# A minibinder against Brevundimonas peptidase S1, change by change

A phenylalanine on a loop, just past the end of a strand, is the landmark of this site on peptidase S1 from Brevundimonas. The binder, 68 residues long, starts with its third strand paired against that target strand and its second helix over the aromatic ring.

Target sequence, possibly a single domain of the protein: MIKALFVASALQLTLAASVNAQEIGIEPIYGRVSLAAGGEHAVELKAGGLENIDVTELLPSCRGFVSRGPHFVVDYTAGEAPLVFLVHSKADTTLLVNFPNGSWACDDDSGLNGGDPGLVIFAAPSGQYDIWVGAKEEWATPDATLRITDSAVD

Starting binder: MKEILEFVKKKEIKRVKIYMEPSSNDGYYIIDVKIKTESGESYKLKFFVKEDFIEEALDYIKKLLKLN

A model of the two together, with the target as the first chain:
């Protein structure tokens, strides 16, 4: 599902009003999944990105160094449980999520003593979520596991 | 989150602080939950909650942390 912010320019391959990945249809580096109520998915990835983009340049309240395109995409069909994104890594990572309506959420210090990032979205809308897993250290591409659930708290 | 919940259940909670503020996401609130254990460990959970569901989210947090 394409987010509503990709609004009609008459041109083939239009660059929409935004340059972020979900607004121009950049393919996710590690793929995508459709997730419905009760669903669960994990993906192994390298956090950060070779482009080493400082998230603060676009979103001053967020942190991390990321790739230009998202690491992963979720096509979400909402149920009754919250939508949960969790990152596990031995390195310091950050999490950046673009909602179906184009809004942003981020986390860099959830978990034990400000460890692995996580976001719990209560009453999350159905639609496309674009996910970046950032590295706190510049130019780092550490191993990480991104987990996405619609049943994480039981 | 499951790991945090399991650890919190095994240790006595000394303090829970809950902070709530409007999000830049239109129609959402951020709820930050900060937990300190009797052993001195600290945990943080971040929730994004559509404003009409704040009571439901707080009830969810109570159940998660066994605060009732």
């Amino acid at each position: 599902m394409i987010k509503a912010l990709f609004v009609a320019s008459a041109l083939q391959l239009t660059l929409a009003a935004s340059v972020n990945a979900q607004e121009i249809g950049i393919e996710p580096i590690y793929g995508r999944v459709s997730l419905a109520a009760g669903g669960e998915h994990a993906v192994e990835l390298k956090a950060g990105g070779l482009e080493n983009i400082d998230v603060t340049e676009l979103l001053p309240s967020c942190r991390g160094f990321v790739s230009r395109g998202p690491h992963f995409v979720v096509d979400y069909t909402a149920g009754e449980a919250p939508l949960v994104f969790l990152v596990h890594s031995k390195a310091d990572t950050t999490l950046l999520v673009n909602f179906p309506n184009g809004s942003w959420a981020c986390d860099d210090d959830s978990g034990l003593n400000g460890g692995d990032p996580g976001l719990v979205i209560f009453a999350a809308p159905s639609g496309q979520y674009d996910i970046w897993v950032g590295a706190k250290e510049e130019w780092a591409t550490p191993d990480a596991t991104l987990r996405i659930t619609d049943s994480a708290v039981d | 989150m499951k790991e945090i919940l399991e650890f919190v259940k095994k240790k006595e909670i000394k303090r829970v602080k809950i902070y709530m503020e409007p999000s830049s996401n239109d129609g959402y609130y951020i709820i930050d939950v900060k937990i300190k254990t009797e052993s001195g460990e600290s945990y943080k959970l971040k929730f994004f909650v559509k404003e009409d569901f704040i009571e439901e989210a707080l009830d969810y947090i109570k159940k998660l942390l066994k605060l009732n």

The landmark is target F122. All structures and outcomes here are computed rather than measured, with each change judged by how a structure prediction model scores the interface. Every mutant is made from, and compared with, the best design so far, called the incumbent.

## K44H and A57E

What follows from pairing K44H in the binder's third strand with A57E in its second helix? The modelled interface deteriorates sharply, and the starting design remains the incumbent.

K44 forms a salt bridge with target D109, while A57 rests against target F122. The mutant cannot be placed reliably on the target. Losing a positive charge or crowding the ring with a carboxylate could each be responsible.

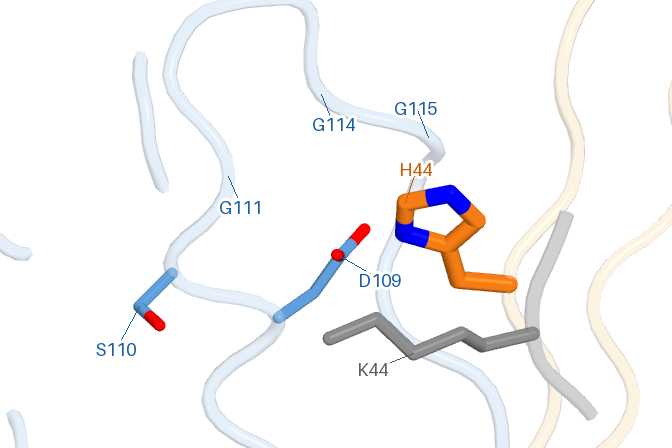
K44H near target D109, S110 and G111, with the old side chain gray, the new one orange and the target's residues blue. These views use one predicted model apiece and draw its polar contacts as dashes; a bond that most other predictions lack is treated as absent in the text.

## N25S

How does the binder fare with serine at loop position 25? Predicted affinity rises, and N25S is carried forward.

N25 touches target S103 and hydrogen-bonds to the backbone of target W104. Serine gives up the first contact but keeps the bond, and binder M1 gains contact with target V153. A smaller polar group may make the same bond with less crowding.

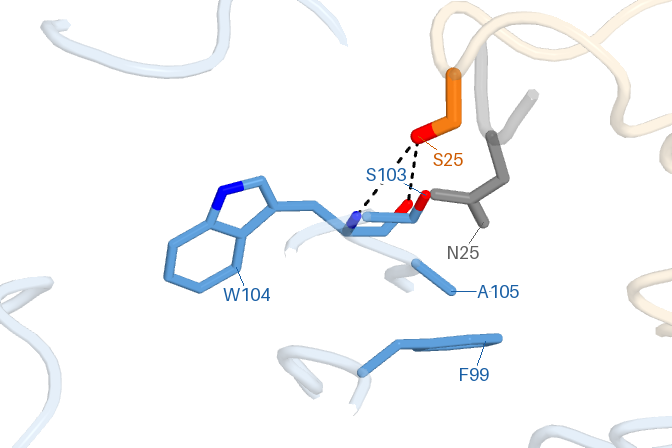
N25S beside target S103 and W104.

## F53W

What does tryptophan do in the loop before the second helix? F53W is inferior by the score and is dropped.

F53 lies against both F122 and A123 of the target, whereas W53 keeps only A123. The larger ring system probably cannot settle where phenylalanine does.

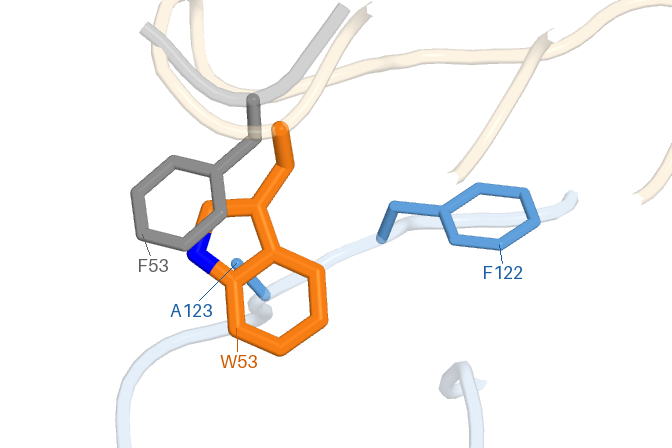
F53W with target F122 and A123.

## K46E

What happens when the charge at position 46, in the third strand, is reversed? Predicted affinity falls steeply, so the lysine stays.

K46 makes a salt bridge with target D107, hydrogen-bonds to the backbone of target C106, touches target L119 and pairs its own backbone with target V120. The mutant yields no dependable bound structure. Glutamate presumably repels D107, and it cannot donate the side-chain hydrogen bond.

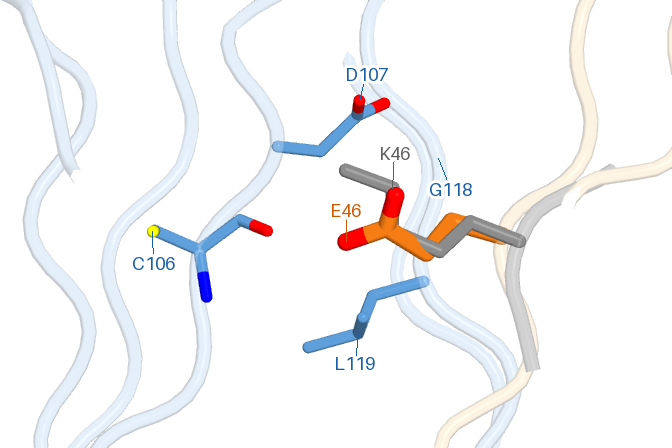
K46E near target C106, D107 and L119.

## S25K

How does lysine compare with serine at position 25? S25K is far inferior by the score, and the incumbent stands.

S25 bonds to the backbone of target W104; with lysine, the model finds no convincing placement for the binder. Since asparagine is tolerated and serine preferred, this spot seems to suit a short, neutral polar group.

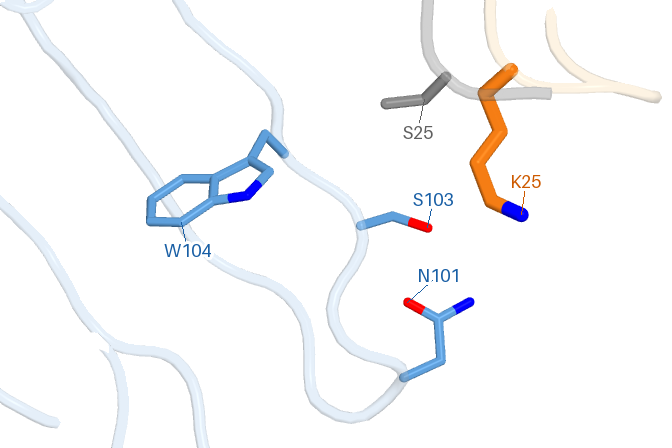
S25K near target N101, S103 and W104.

## E56T

What is the effect of threonine at position 56 in the second helix? The modelled interface deteriorates, and E56 is retained.

Glutamate lies against target F122, which threonine only grazes. A new hydrogen bond from binder Y28 to the backbone of target A123 does not compensate. Threonine lacks the charge and is a poorer helix former, and either may matter.

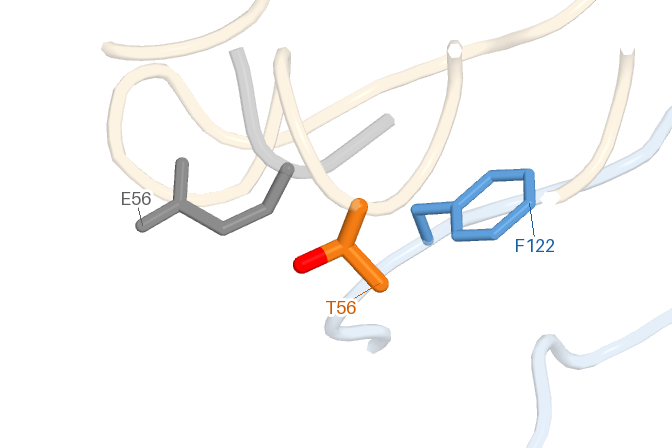
E56T beside target F122.

## I4F

Where does I4F, in the first helix, leave the design? It is superior by the score and becomes the incumbent.

Neither side chain makes lasting contact with the target. Elsewhere, binder F7 now meets target L112 and binder Y43 meets target G111. The benefit appears indirect, perhaps from altered packing within the binder.

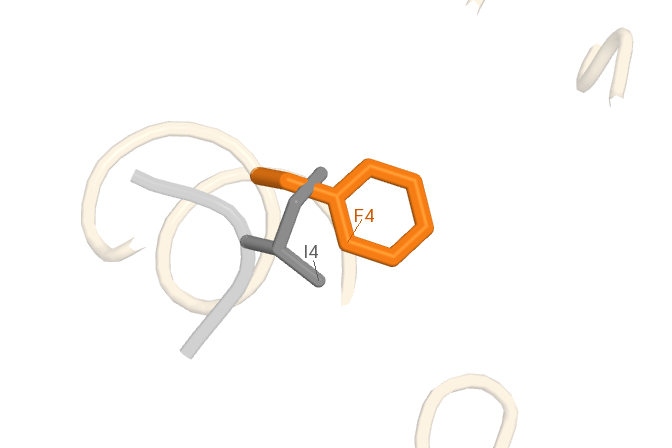
I4F, with no target residue close enough to be drawn.

## F48Y and E56W

What comes of F48Y in the third strand together with E56W in the second helix? The modelled interface deteriorates severely, and neither change is kept.

F48 sits among target F99, A105 and I121, with its backbone bonded to target V120 and F122; E56 also touches F122. The mutant's position on the target is uncertain. A hydroxyl may be unwelcome in that nonpolar patch, or tryptophan too bulky beside F122, but the pair cannot separate these explanations.

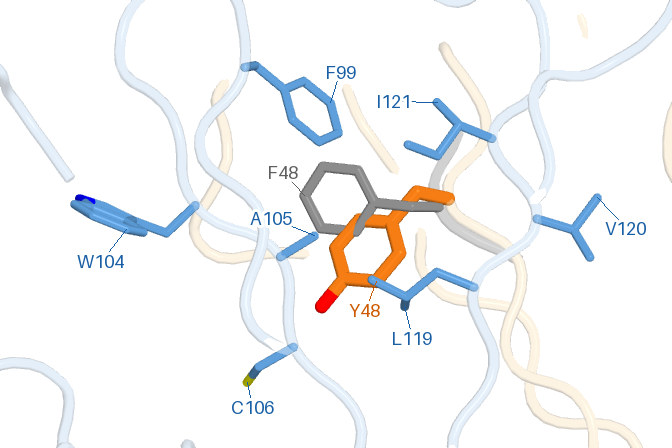
F48Y among target F99, A105 and I121.

## L5V

How does valine serve at position 5 of the first helix? Predicted affinity falls a long way, leaving the incumbent in place.

Both leucine and valine touch target V153, so the local contact does not explain the result. Farther off, binder S42 loses its hydrogen bonds to target N113, and binder Y43 leaves target G111. Valine, smaller and less suited to a helix, may disturb the binder's own packing.

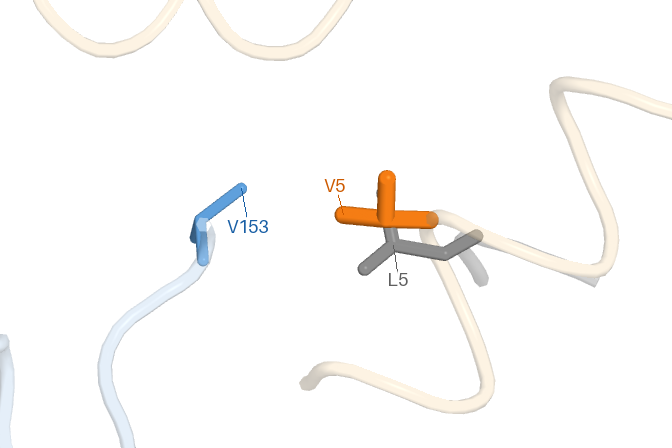
L5V next to target V153.

## K44E

What does glutamate do at position 44 of the third strand? The mutant is much inferior by the score and is discarded.

In this incumbent, K44 touches target S110 and G114 and makes a backbone hydrogen bond with target G111. E44 instead lies close to target D107 and D109, where like charges probably repel. Binder M1, F7 and Y28 also lose contacts, despite a new salt bridge from binder E3 to target R147.

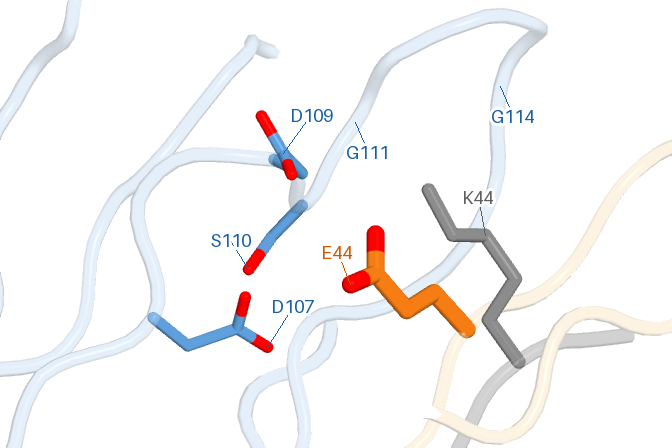
K44E near target D107, D109 and G111.

## Y43H and F47M

How do two third-strand changes, Y43H and F47M, work together? Predicted affinity falls heavily, and both are rejected.

Y43 covers target G111 and L112, but histidine holds no steady contact. M47 keeps phenylalanine's contact with target V120 and adds F122. The binder shifts, gaining a backbone bond from K46 to target G118 while losing the bonds from S25 to target W104 and from Y28 to target N101. The new contacts seem a poor trade, though neither change can be singled out.

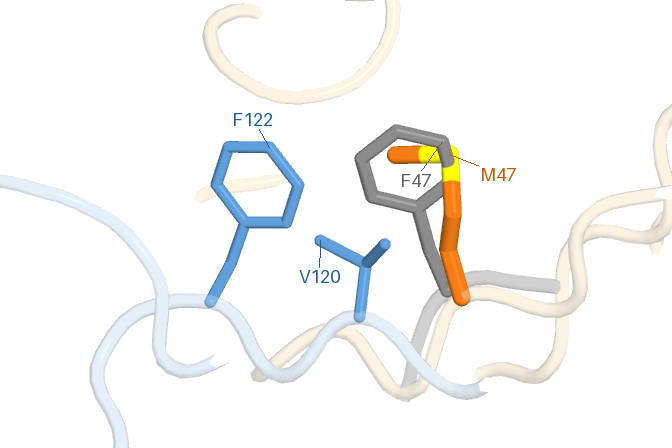
F47M beside target V120 and F122.

## E56K

What results from a positive charge at helix position 56? The modelled interface deteriorates greatly, so the incumbent is unchanged.

Where glutamate rests on target F122, lysine merely brushes it and target E80. Binder F47 reaches F122, but binder M1, F7 and Y28 lose contacts. As with threonine, removing the acid goes with looser contact at the ring, although these contacts do not show why charge should matter.

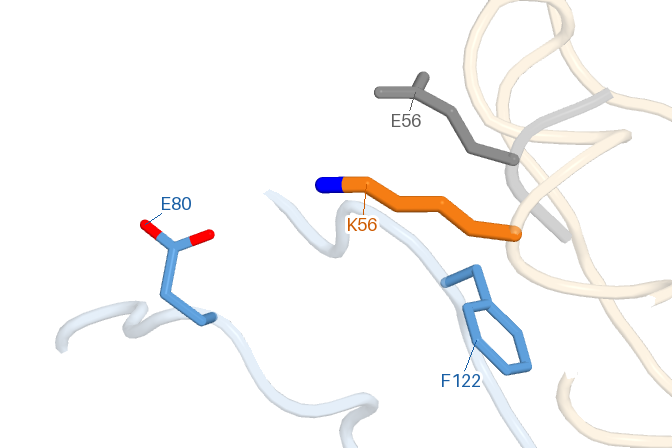
E56K near target E80 and F122.

## K46Y

How does an aromatic residue fare at strand position 46? K46Y ranks far lower by the score and goes no further.

Tyrosine still touches target D107 and L119 and keeps the backbone pairing with target V120. It loses the salt bridge to D107 and the bond to target C106, and several distant contacts go too. Together with K46E, this suggests that lysine's charged amino group matters more than filling the space.

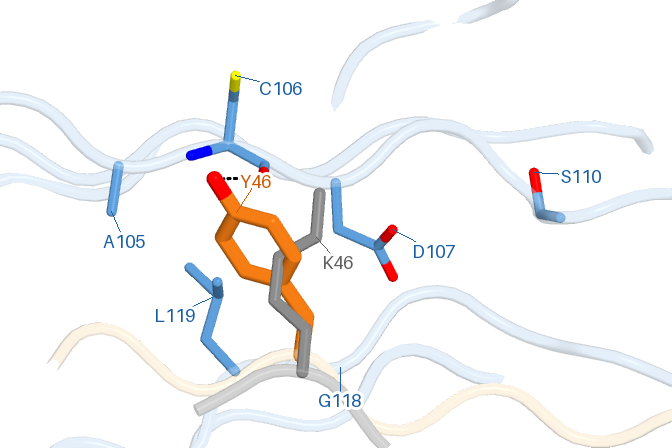
K46Y near target C106, D107 and L119.

## M1Y

What happens with tyrosine as the binder's first residue? Predicted affinity falls, and methionine stays.

M1 touches target V120, while Y1 lies on target V84 and L86 instead. Binder F7, S42 and Y43 also lose contacts along the target's G111 to N113 stretch. Flexible methionine may fit this nonpolar surface with less disturbance than a rigid ring.

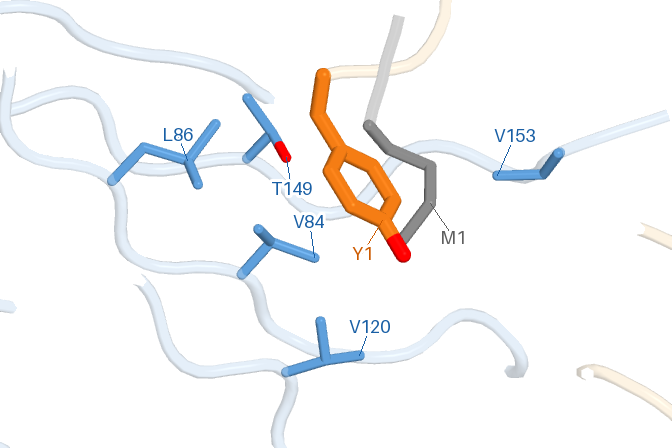
M1Y among target V84, L86 and V120.

## S24D and K50P

What is the outcome of S24D in a loop plus K50P at the end of the third strand? The modelled interface improves, and both changes enter the incumbent.

S24 scarcely reaches target S61, whereas D24 hydrogen-bonds to it. K50 has no persistent target contact, whereas P50 rests on target A123. A carboxylate is a good acceptor for a serine hydroxyl, and proline may stiffen the strand's end, but the gain cannot be assigned to either alone.

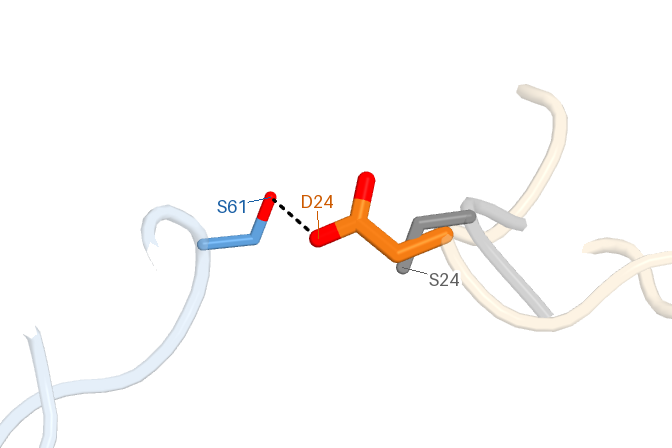
S24D beside target S61.

## E56D

How does aspartate compare with glutamate at position 56? Predicted affinity is essentially unchanged, so the incumbent keeps E56.

Both acids lie against target F122. Since the shorter one does about as well, while threonine and lysine do not, negative charge seems more important here than length.

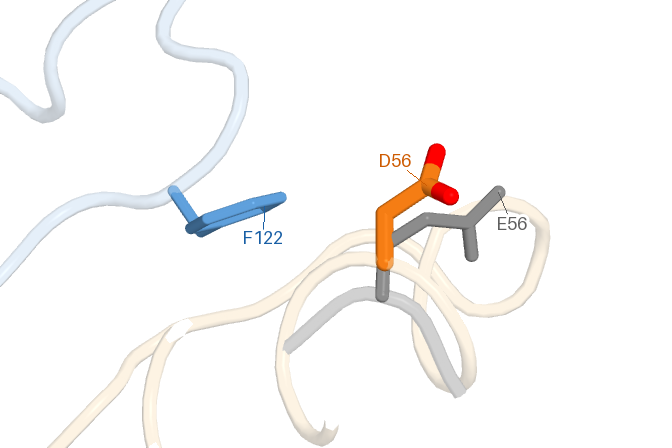
E56D beside target F122.

## F53L and E56F

What follows from F53L in the loop and E56F in the second helix? The mutant is far inferior by the score and is not adopted.

Leucine loses F53's contact with target F122 and only skims target A123. F56 still touches F122, and binder P50 now does too, yet that is not enough. The result fits the earlier preferences for phenylalanine at 53 and an acid at 56, without showing which loss costs more.

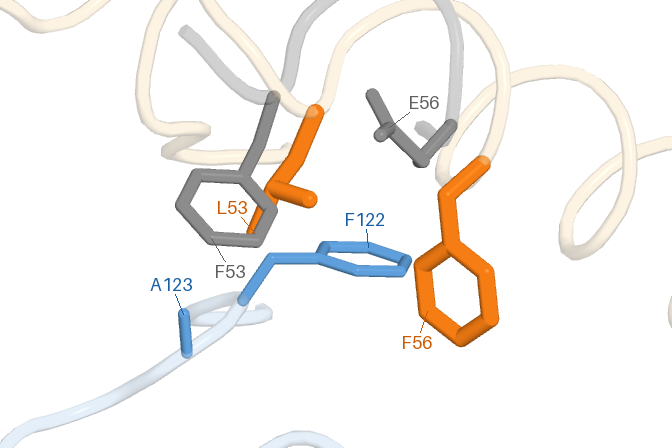
F53L and E56F with target F122 and A123.

## The resulting design

The best design carries I4F, S24D, N25S and K50P. It is far superior to the start by the score, and its interface is predicted with confidence.

Final binder: MKEFLEFVKKKEIKRVKIYMEPSDSDGYYIIDVKIKTESGESYKLKFFVPEDFIEEALDYIKKLLKLN

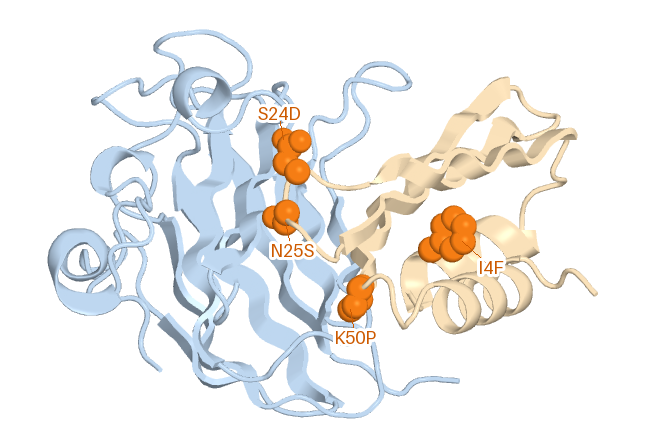
The whole final complex, with the target pale blue, the binder pale orange and the side chains that differ from the start as orange spheres.

## What this target wants

The predictions favor a binder strand that pairs with target V120 and F122 through the backbones of K46 and F48. Position 46 calls for lysine, which reaches target D107 and C106. Phenylalanines at 47 and 48 cover target V120, F99 and A105, though they are only ever changed alongside other residues.

Binder V49, F53, E56, A57 and Y60 surround target F122. Here the predictions prefer phenylalanine at 53 and either acid at 56. Toward the edges, they favor a small polar residue at 25 for the backbone of target W104, methionine at 1, and D24 and P50 as a pair. In the first helix, F4 and L5 are preferred, probably for indirect reasons.

The changes to avoid, by these predictions, are acids at 44 or 46 near target D107 and D109, lysine at 25 or 56, and larger rings at 1, 46 or 53 that give up the existing contacts.